Shaping a nanobody against a hexapeptide-repeat transferase

The starting design is a nanobody that rests all three of its binding loops (CDRs) on a transferase hexapeptide repeat protein from Flavobacterium urumqiense. Every structure and outcome here is predicted by a model, with none measured in an experiment.

Target sequence: MVLDRLLFIIYGVELMSFSVNVKHLSMTHPGGVLLGGNGIYSEGRVVIMSGVKFGGKSPSDPLYKEKHQIQRVFELGDNVVIGTSSVVLGPITICDNVTIAAMSLVNKSITEPGIYAGIPAKKLSDKITYEWL

Starting nanobody: QVQLVESGGGLVQAGGSLRLSCAASGLTFGISTMGWFRQAPGKEREFVAAIVDDDTTAYADSVKGRFTISRDNSKNTQYLQMNSLKPEDTAVYYCAAGRGWGLGRASRYDYWGQGTQVTVSS

Numbering runs sequentially along each chain, without an antibody scheme. CDR1 lies near a target helix and strand, CDR2 follows the target's S109 to T111 loop, and CDR3 lays W101 across the target's strands. Binder D53, K64, R99 and R105 form salt bridges with target K67, E112, E43 and D96, respectively. Replacements are always in the binder, and each mutant is made from and compared with the best design so far.

1. Q: Binder R99 in CDR3 pairs with target E43 but sits near the positive target R72. What does R99->N do? A: Predicted affinity is about the same, and R99 stays. The asparagine only grazes target R72 and E75, so losing an attraction may be offset by relieving a repulsion.

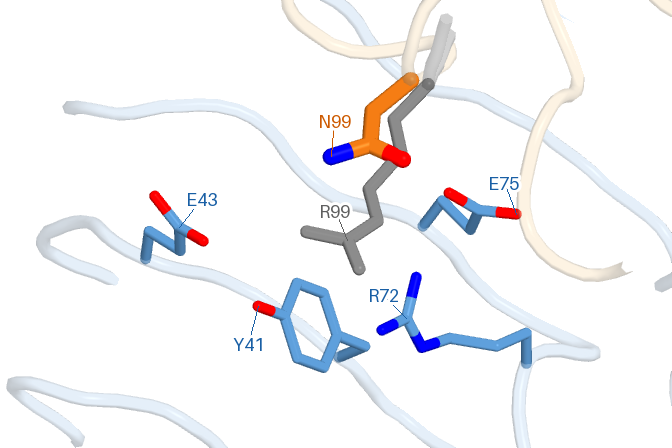
R99->N near target Y41, E43, R72 and E75, with the old side chain gray, the new one orange and target residues blue. Only one of the repeated predictions is pictured each time, with dashes for its possible hydrogen bonds; the text follows the consensus of the predictions, so the two can differ.

2. Q: Binder S32 and D54 hydrogen-bond to target E75 and S109, respectively, G100 skims target E75 and T93, and W101 covers target Y41, E43 and E75 to G77. How does S32->N/D54->E/G100->S/W101->Y fare? A: It is predicted to bind far more weakly, with no reliable placement. Several contacts are disturbed together, so the cause is unclear.

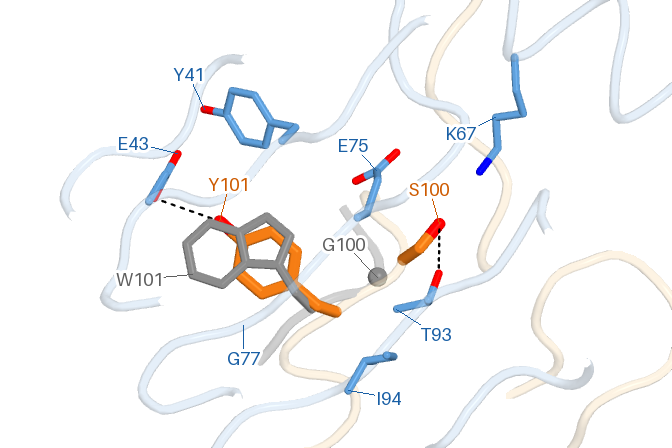
W101->Y and G100->S near target Y41, E43, E75 and T93.

3. Q: Binder G30 in CDR1 only brushes target I70 and E75. What follows from G30->R? A: Predicted affinity rises, making this the best design so far. R30 lies against target L63, and binder L103 gains target C95, although binder F29 leaves target I70. The long side chain probably reaches helix surface that glycine cannot.

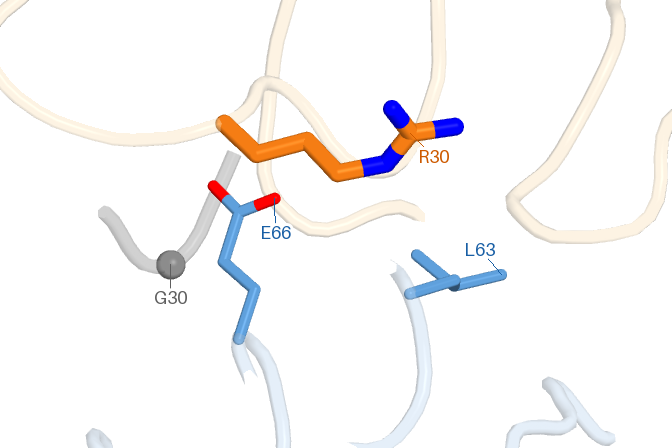
G30->R near target L63 and E66, with the old binder laid onto the new pose.

4. Q: Binder S32 now hydrogen-bonds to target K67, T33 has no stable partner, D54 holds target S109, and W101 rests on target E43, L76 and G77. What about S32->N/T33->V/D54->E/W101->Y? A: Predicted affinity falls sharply, and no dependable pose emerges. The replacements shared with mutant 2 are suspects, but none is isolated.

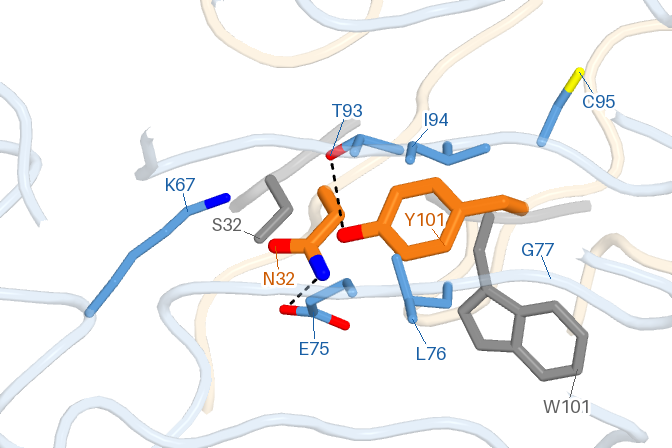
W101->Y and S32->N near target K67, E75, L76 and G77.

5. Q: Binder T56 in CDR2 sits against target S109 and T111. What happens with T56->Y? A: The mutant is predicted to bind much more weakly and cannot be placed with confidence. The ring may be too bulky so close to this loop.

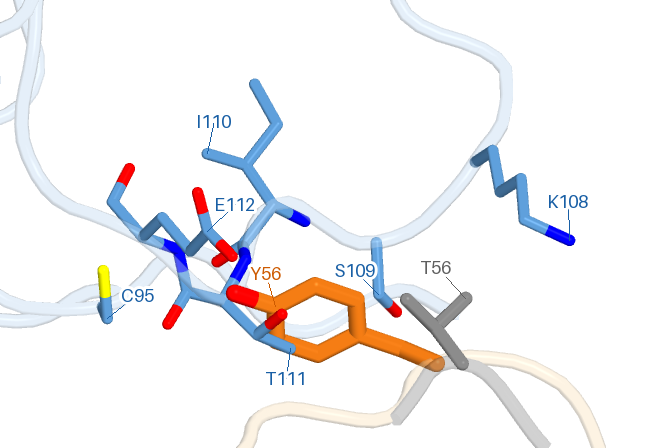
T56->Y near target K108 to E112, with the mutant laid onto the earlier design's pose.

6. Q: Binder T57 hydrogen-bonds through its backbone to target T111. How does T57->L compare? A: Predicted affinity falls. The bond disappears, as does the packing of binder V52 on target T93 and binder D53 on target K67, suggesting that CDR2 sits differently.

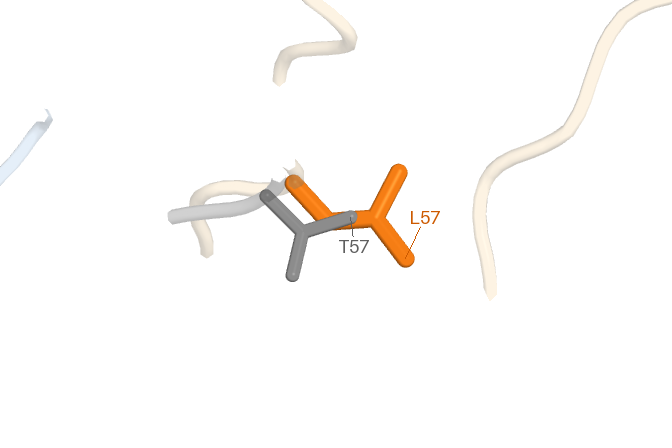
T57->L, with no target residue close enough to be drawn.

7. Q: With that same backbone bond to target T111 in place, what does T57->N do? A: It is predicted to bind more weakly. The bond survives, so the contacts do not explain the loss. Threonine's branched side chain may support the local backbone shape better than leucine or asparagine.

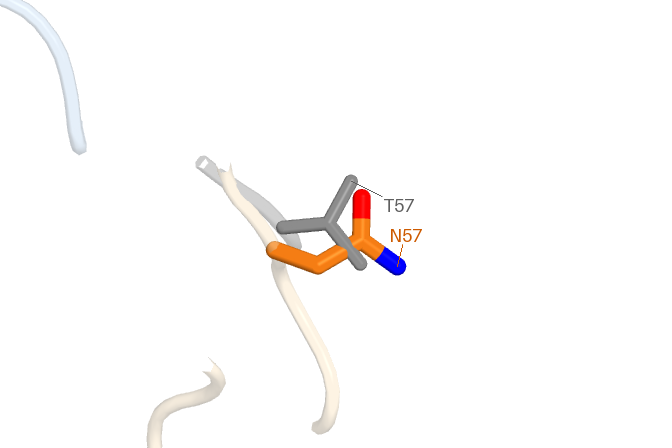
T57->N, with no target residue near enough to show.

8. Q: Binder S32 bonds to target K67, V52 touches target T93 and T111, A58 grazes target T111, and R99 is near target R72. What comes of S32->P/V52->L/A58->L/R99->K? A: Predicted affinity falls. L58 reaches target T111 and E112, and K99 pairs with target E43, but P32 loses its hydrogen bond and binder D54 releases the target S109 backbone. The new contacts may not repay a loosened CDR2.

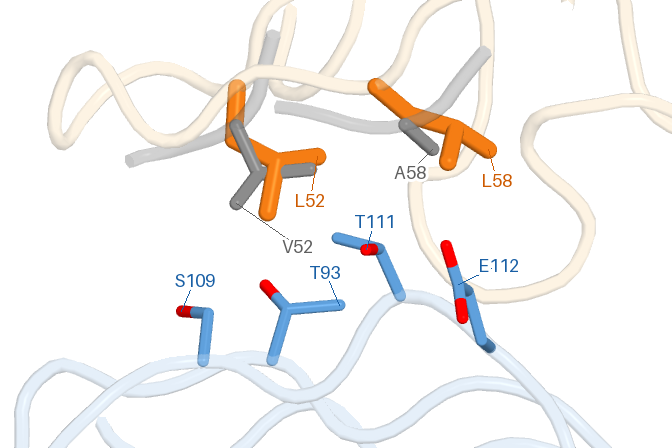
V52->L and A58->L near target T93, S109, T111 and E112.

9. Q: Binder D54 and T56 hold the target's S109 loop, while R105 pairs with target D96. What is the effect of D54->N/T56->G/R105->F? A: Predicted affinity drops steeply, leaving no trustworthy pose. Removing two charges and a packing side chain plausibly costs too many anchors at once.

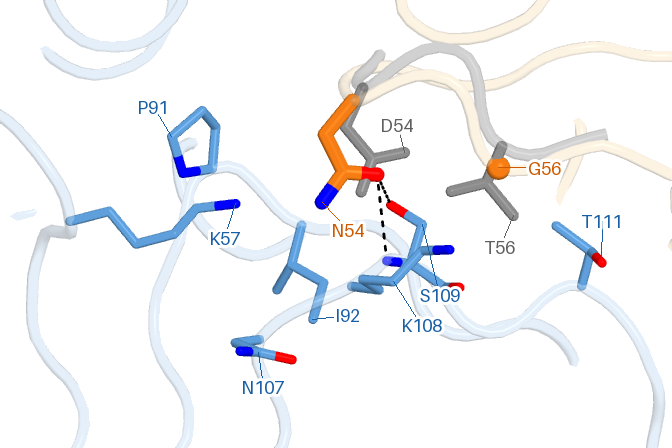
D54->N and T56->G near target K108, S109 and T111.

10. Q: Binder D53 touches target L63 and pairs with target K67, W101 covers target E43, L76 and G77, and L103 meets target C95 and T111. How does D53->P/W101->Y/L103->I fare? A: It is predicted to bind more tightly and is carried forward. P53 keeps only target L63 and I103 only target C95, but Y101 adds target Y41 and E75, and the binder's G100 backbone bonds to target E75. A better-seated CDR3 may outweigh the lost salt bridge, though no single replacement can be credited.

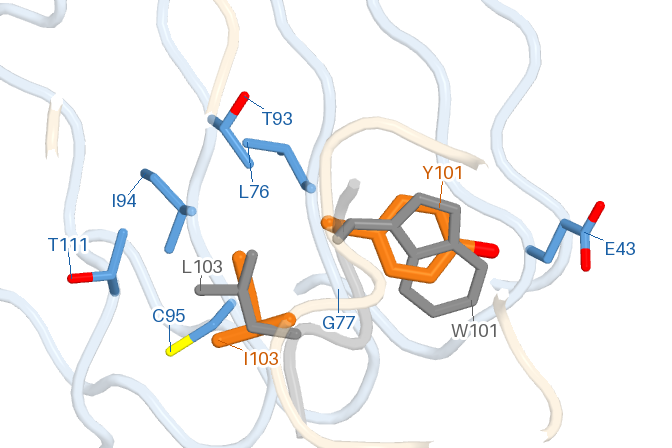
W101->Y and L103->I near target E43, L76, G77, C95 and T111.

11. Q: Binder D54 hydrogen-bonds to both the side chain and backbone of target S109. What does D54->L bring? A: Predicted affinity falls a long way. Leucine meets target L63 instead, and binder R30 loses its packing on target P62 and L63. A hydrocarbon side chain cannot make those hydrogen bonds, which likely anchor CDR2.

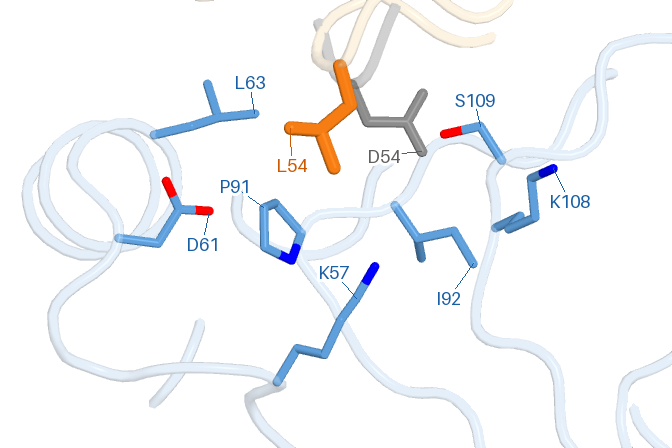
D54->L near target L63, P91, I92 and S109.

12. Q: Binder T56 still rests on target S109 and T111. How does T56->Y behave in this background? A: The mutant is predicted to bind more weakly. The ring lies on target K108 and S109 but leaves target T111, and binder D54 loses its bond to the target S109 backbone. Bulk here seems to disturb the neighboring anchor.

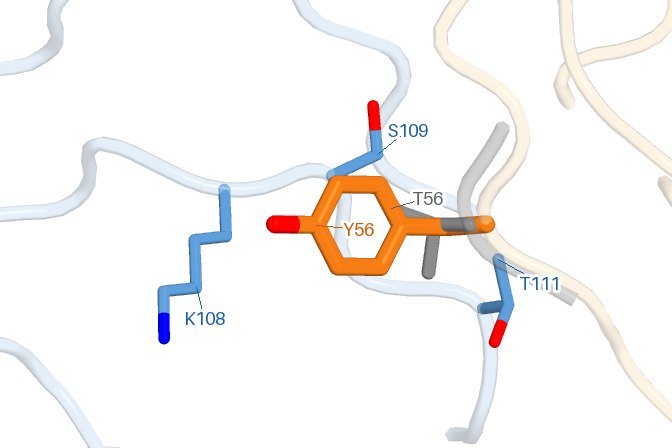
T56->Y near target K108, S109 and T111.

13. Q: Binder R30 pairs with target E66, I31 touches target E66 and K67, V52 meets target T93 and T111, and G100 bonds to target E75. What about R30->S/I31->L/V52->F/G100->S? A: Predicted affinity falls greatly. L31 and F52 keep their partners, but S30 trades the salt bridge and helix packing for a hydrogen bond, and S100 loses its backbone bond. Binder T56 and T57 also lose their hold on target T111, perhaps displaced by the larger F52.

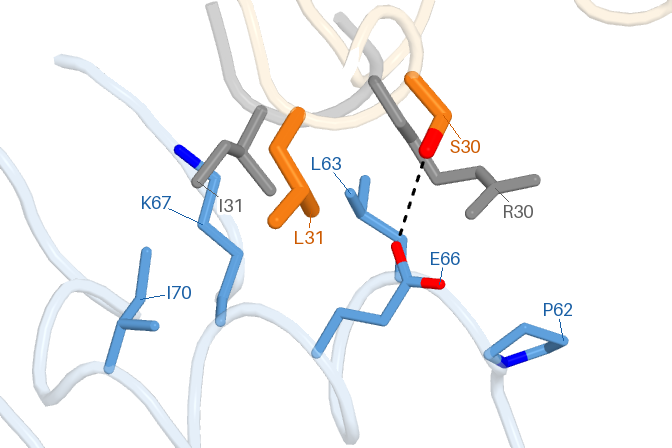
I31->L and R30->S near target P62, L63, E66 and K67.

14. Q: Binder M34 and G104 have no lasting target contact, P53 touches target L63, and R99 pairs with target E43. What results from M34->T/P53->D/R99->K/G104->R? A: Predicted affinity rises, and this becomes the best design so far. D53 regains target K67 and hydrogen-bonds to target T93, while R104 bonds to the target T111 backbone and lies against target P113. K99 keeps the salt bridge, T34 makes no steady contact, and binder R30 loses its helix packing. The added polar contacts may explain the gain, but their shares are unknown.

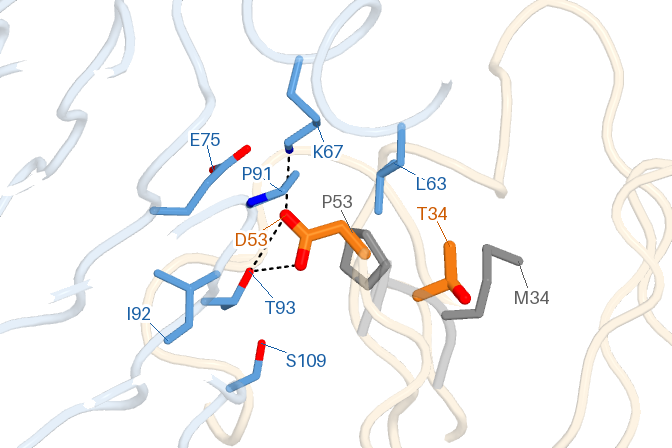
P53->D and M34->T near target L63, K67, E75 and T93.

15. Q: Binder T56 lines the target's S109 loop, Y101 covers target E43 and G77, G102 skims target G77 and I94 to D96, and I103 meets target T93, C95 and T111. What does T56->F/Y101->D/G102->H/I103->N do? A: It is predicted to bind far more weakly, without a credible pose. Possible causes include lost hydrophobic packing, crowding, and a negative charge beside target E43.

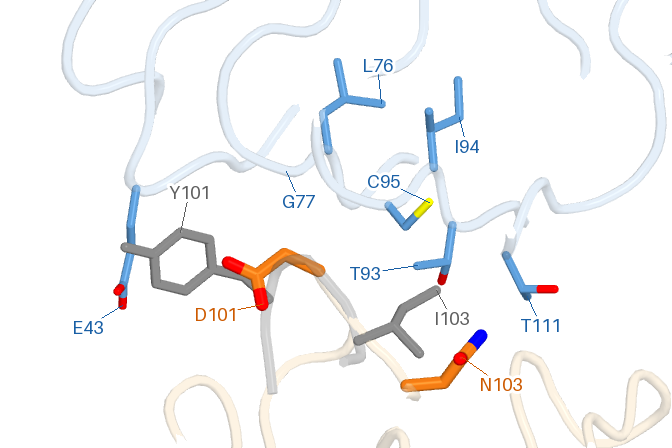
Y101->D and I103->N near target E43, G77, T93 and C95.

16. Q: In CDR2, binder V52 touches target T93 and T111, D53 pairs with target K67, and D54 and T56 hold target S109. How does V52->L/D53->S/D54->Q/T56->S compare? A: Predicted affinity falls. L52 keeps its partners, but S53 and S56 make only faint contact. Q54 adds packing on target L63, P91 and I92 yet misses the target S109 backbone, so extra packing apparently fails to replace the lost contacts.

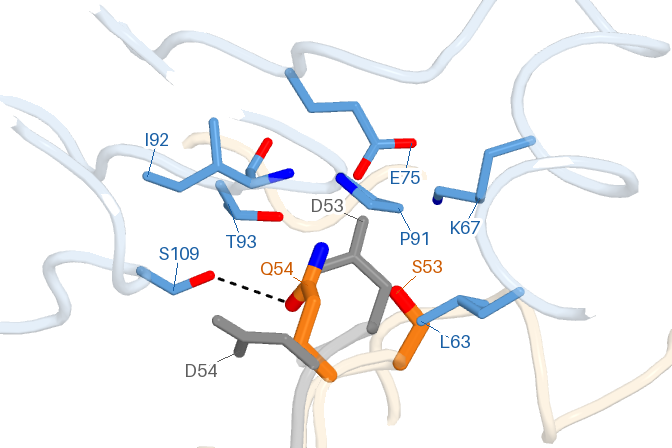
D54->Q and D53->S near target L63, K67, P91, I92 and S109.

17. Q: Binder R30 pairs with target E66, I31 touches that residue and bonds to target K67, and G102 lightly meets target G77 and I94 to D96. What follows from R30->M/I31->Y/G102->R? A: The mutant is predicted to bind much more weakly. R102 pairs with target D96 and Y31 meets target P62 and L63, but M30 has no steady partner and the pose shifts. Binder V52 and D53 lose target T93, and binder K99 loses target E43, suggesting that the new contacts come at the expense of the overall fit.

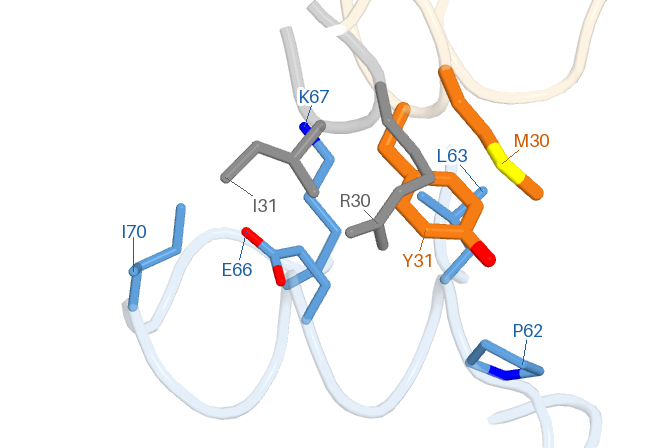
I31->Y and R30->M near target P62, L63, E66 and K67.

The best design overall is mutant 14, carrying G30->R/M34->T/R99->K/W101->Y/L103->I/G104->R relative to the start. It is predicted to bind far more tightly than the starting nanobody, with a confidently modelled interface.

Final nanobody: QVQLVESGGGLVQAGGSLRLSCAASGLTFRISTTGWFRQAPGKEREFVAAIVDDDTTAYADSVKGRFTISRDNSKNTQYLQMNSLKPEDTAVYYCAAGKGYGIRRASRYDYWGQGTQVTVSS

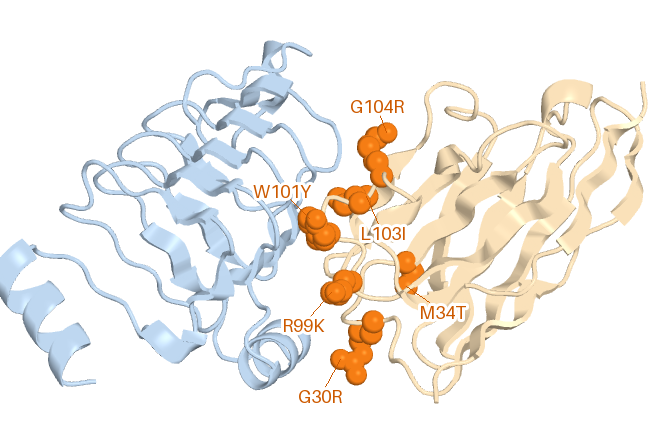
The final complex, with the target pale blue, the binder pale orange and side chains that differ from the start as orange spheres.

The predictions favor a CDR2 fitted closely to the target's S109 to T111 loop, with binder D54 for hydrogen bonds and threonines at 56 and 57. They also favor binder R30 toward the helix bearing target E66. Evidence for the rest comes from grouped replacements or retained contacts: compact hydrophobic side chains at binder 31, 52 and 103, an aromatic ring at 101, D53 facing target K67, and R104 reaching the target T111 backbone. Positive side chains at binder 64, 99, 105 and 108 complement target E112, E43 and D96, although the charge at 99 appears dispensable. The predictions argue against leucine at binder 54, a bulky ring at 56, leucine or asparagine at 57, and combinations that gain new contacts while loosening the hold on target S109 and T111.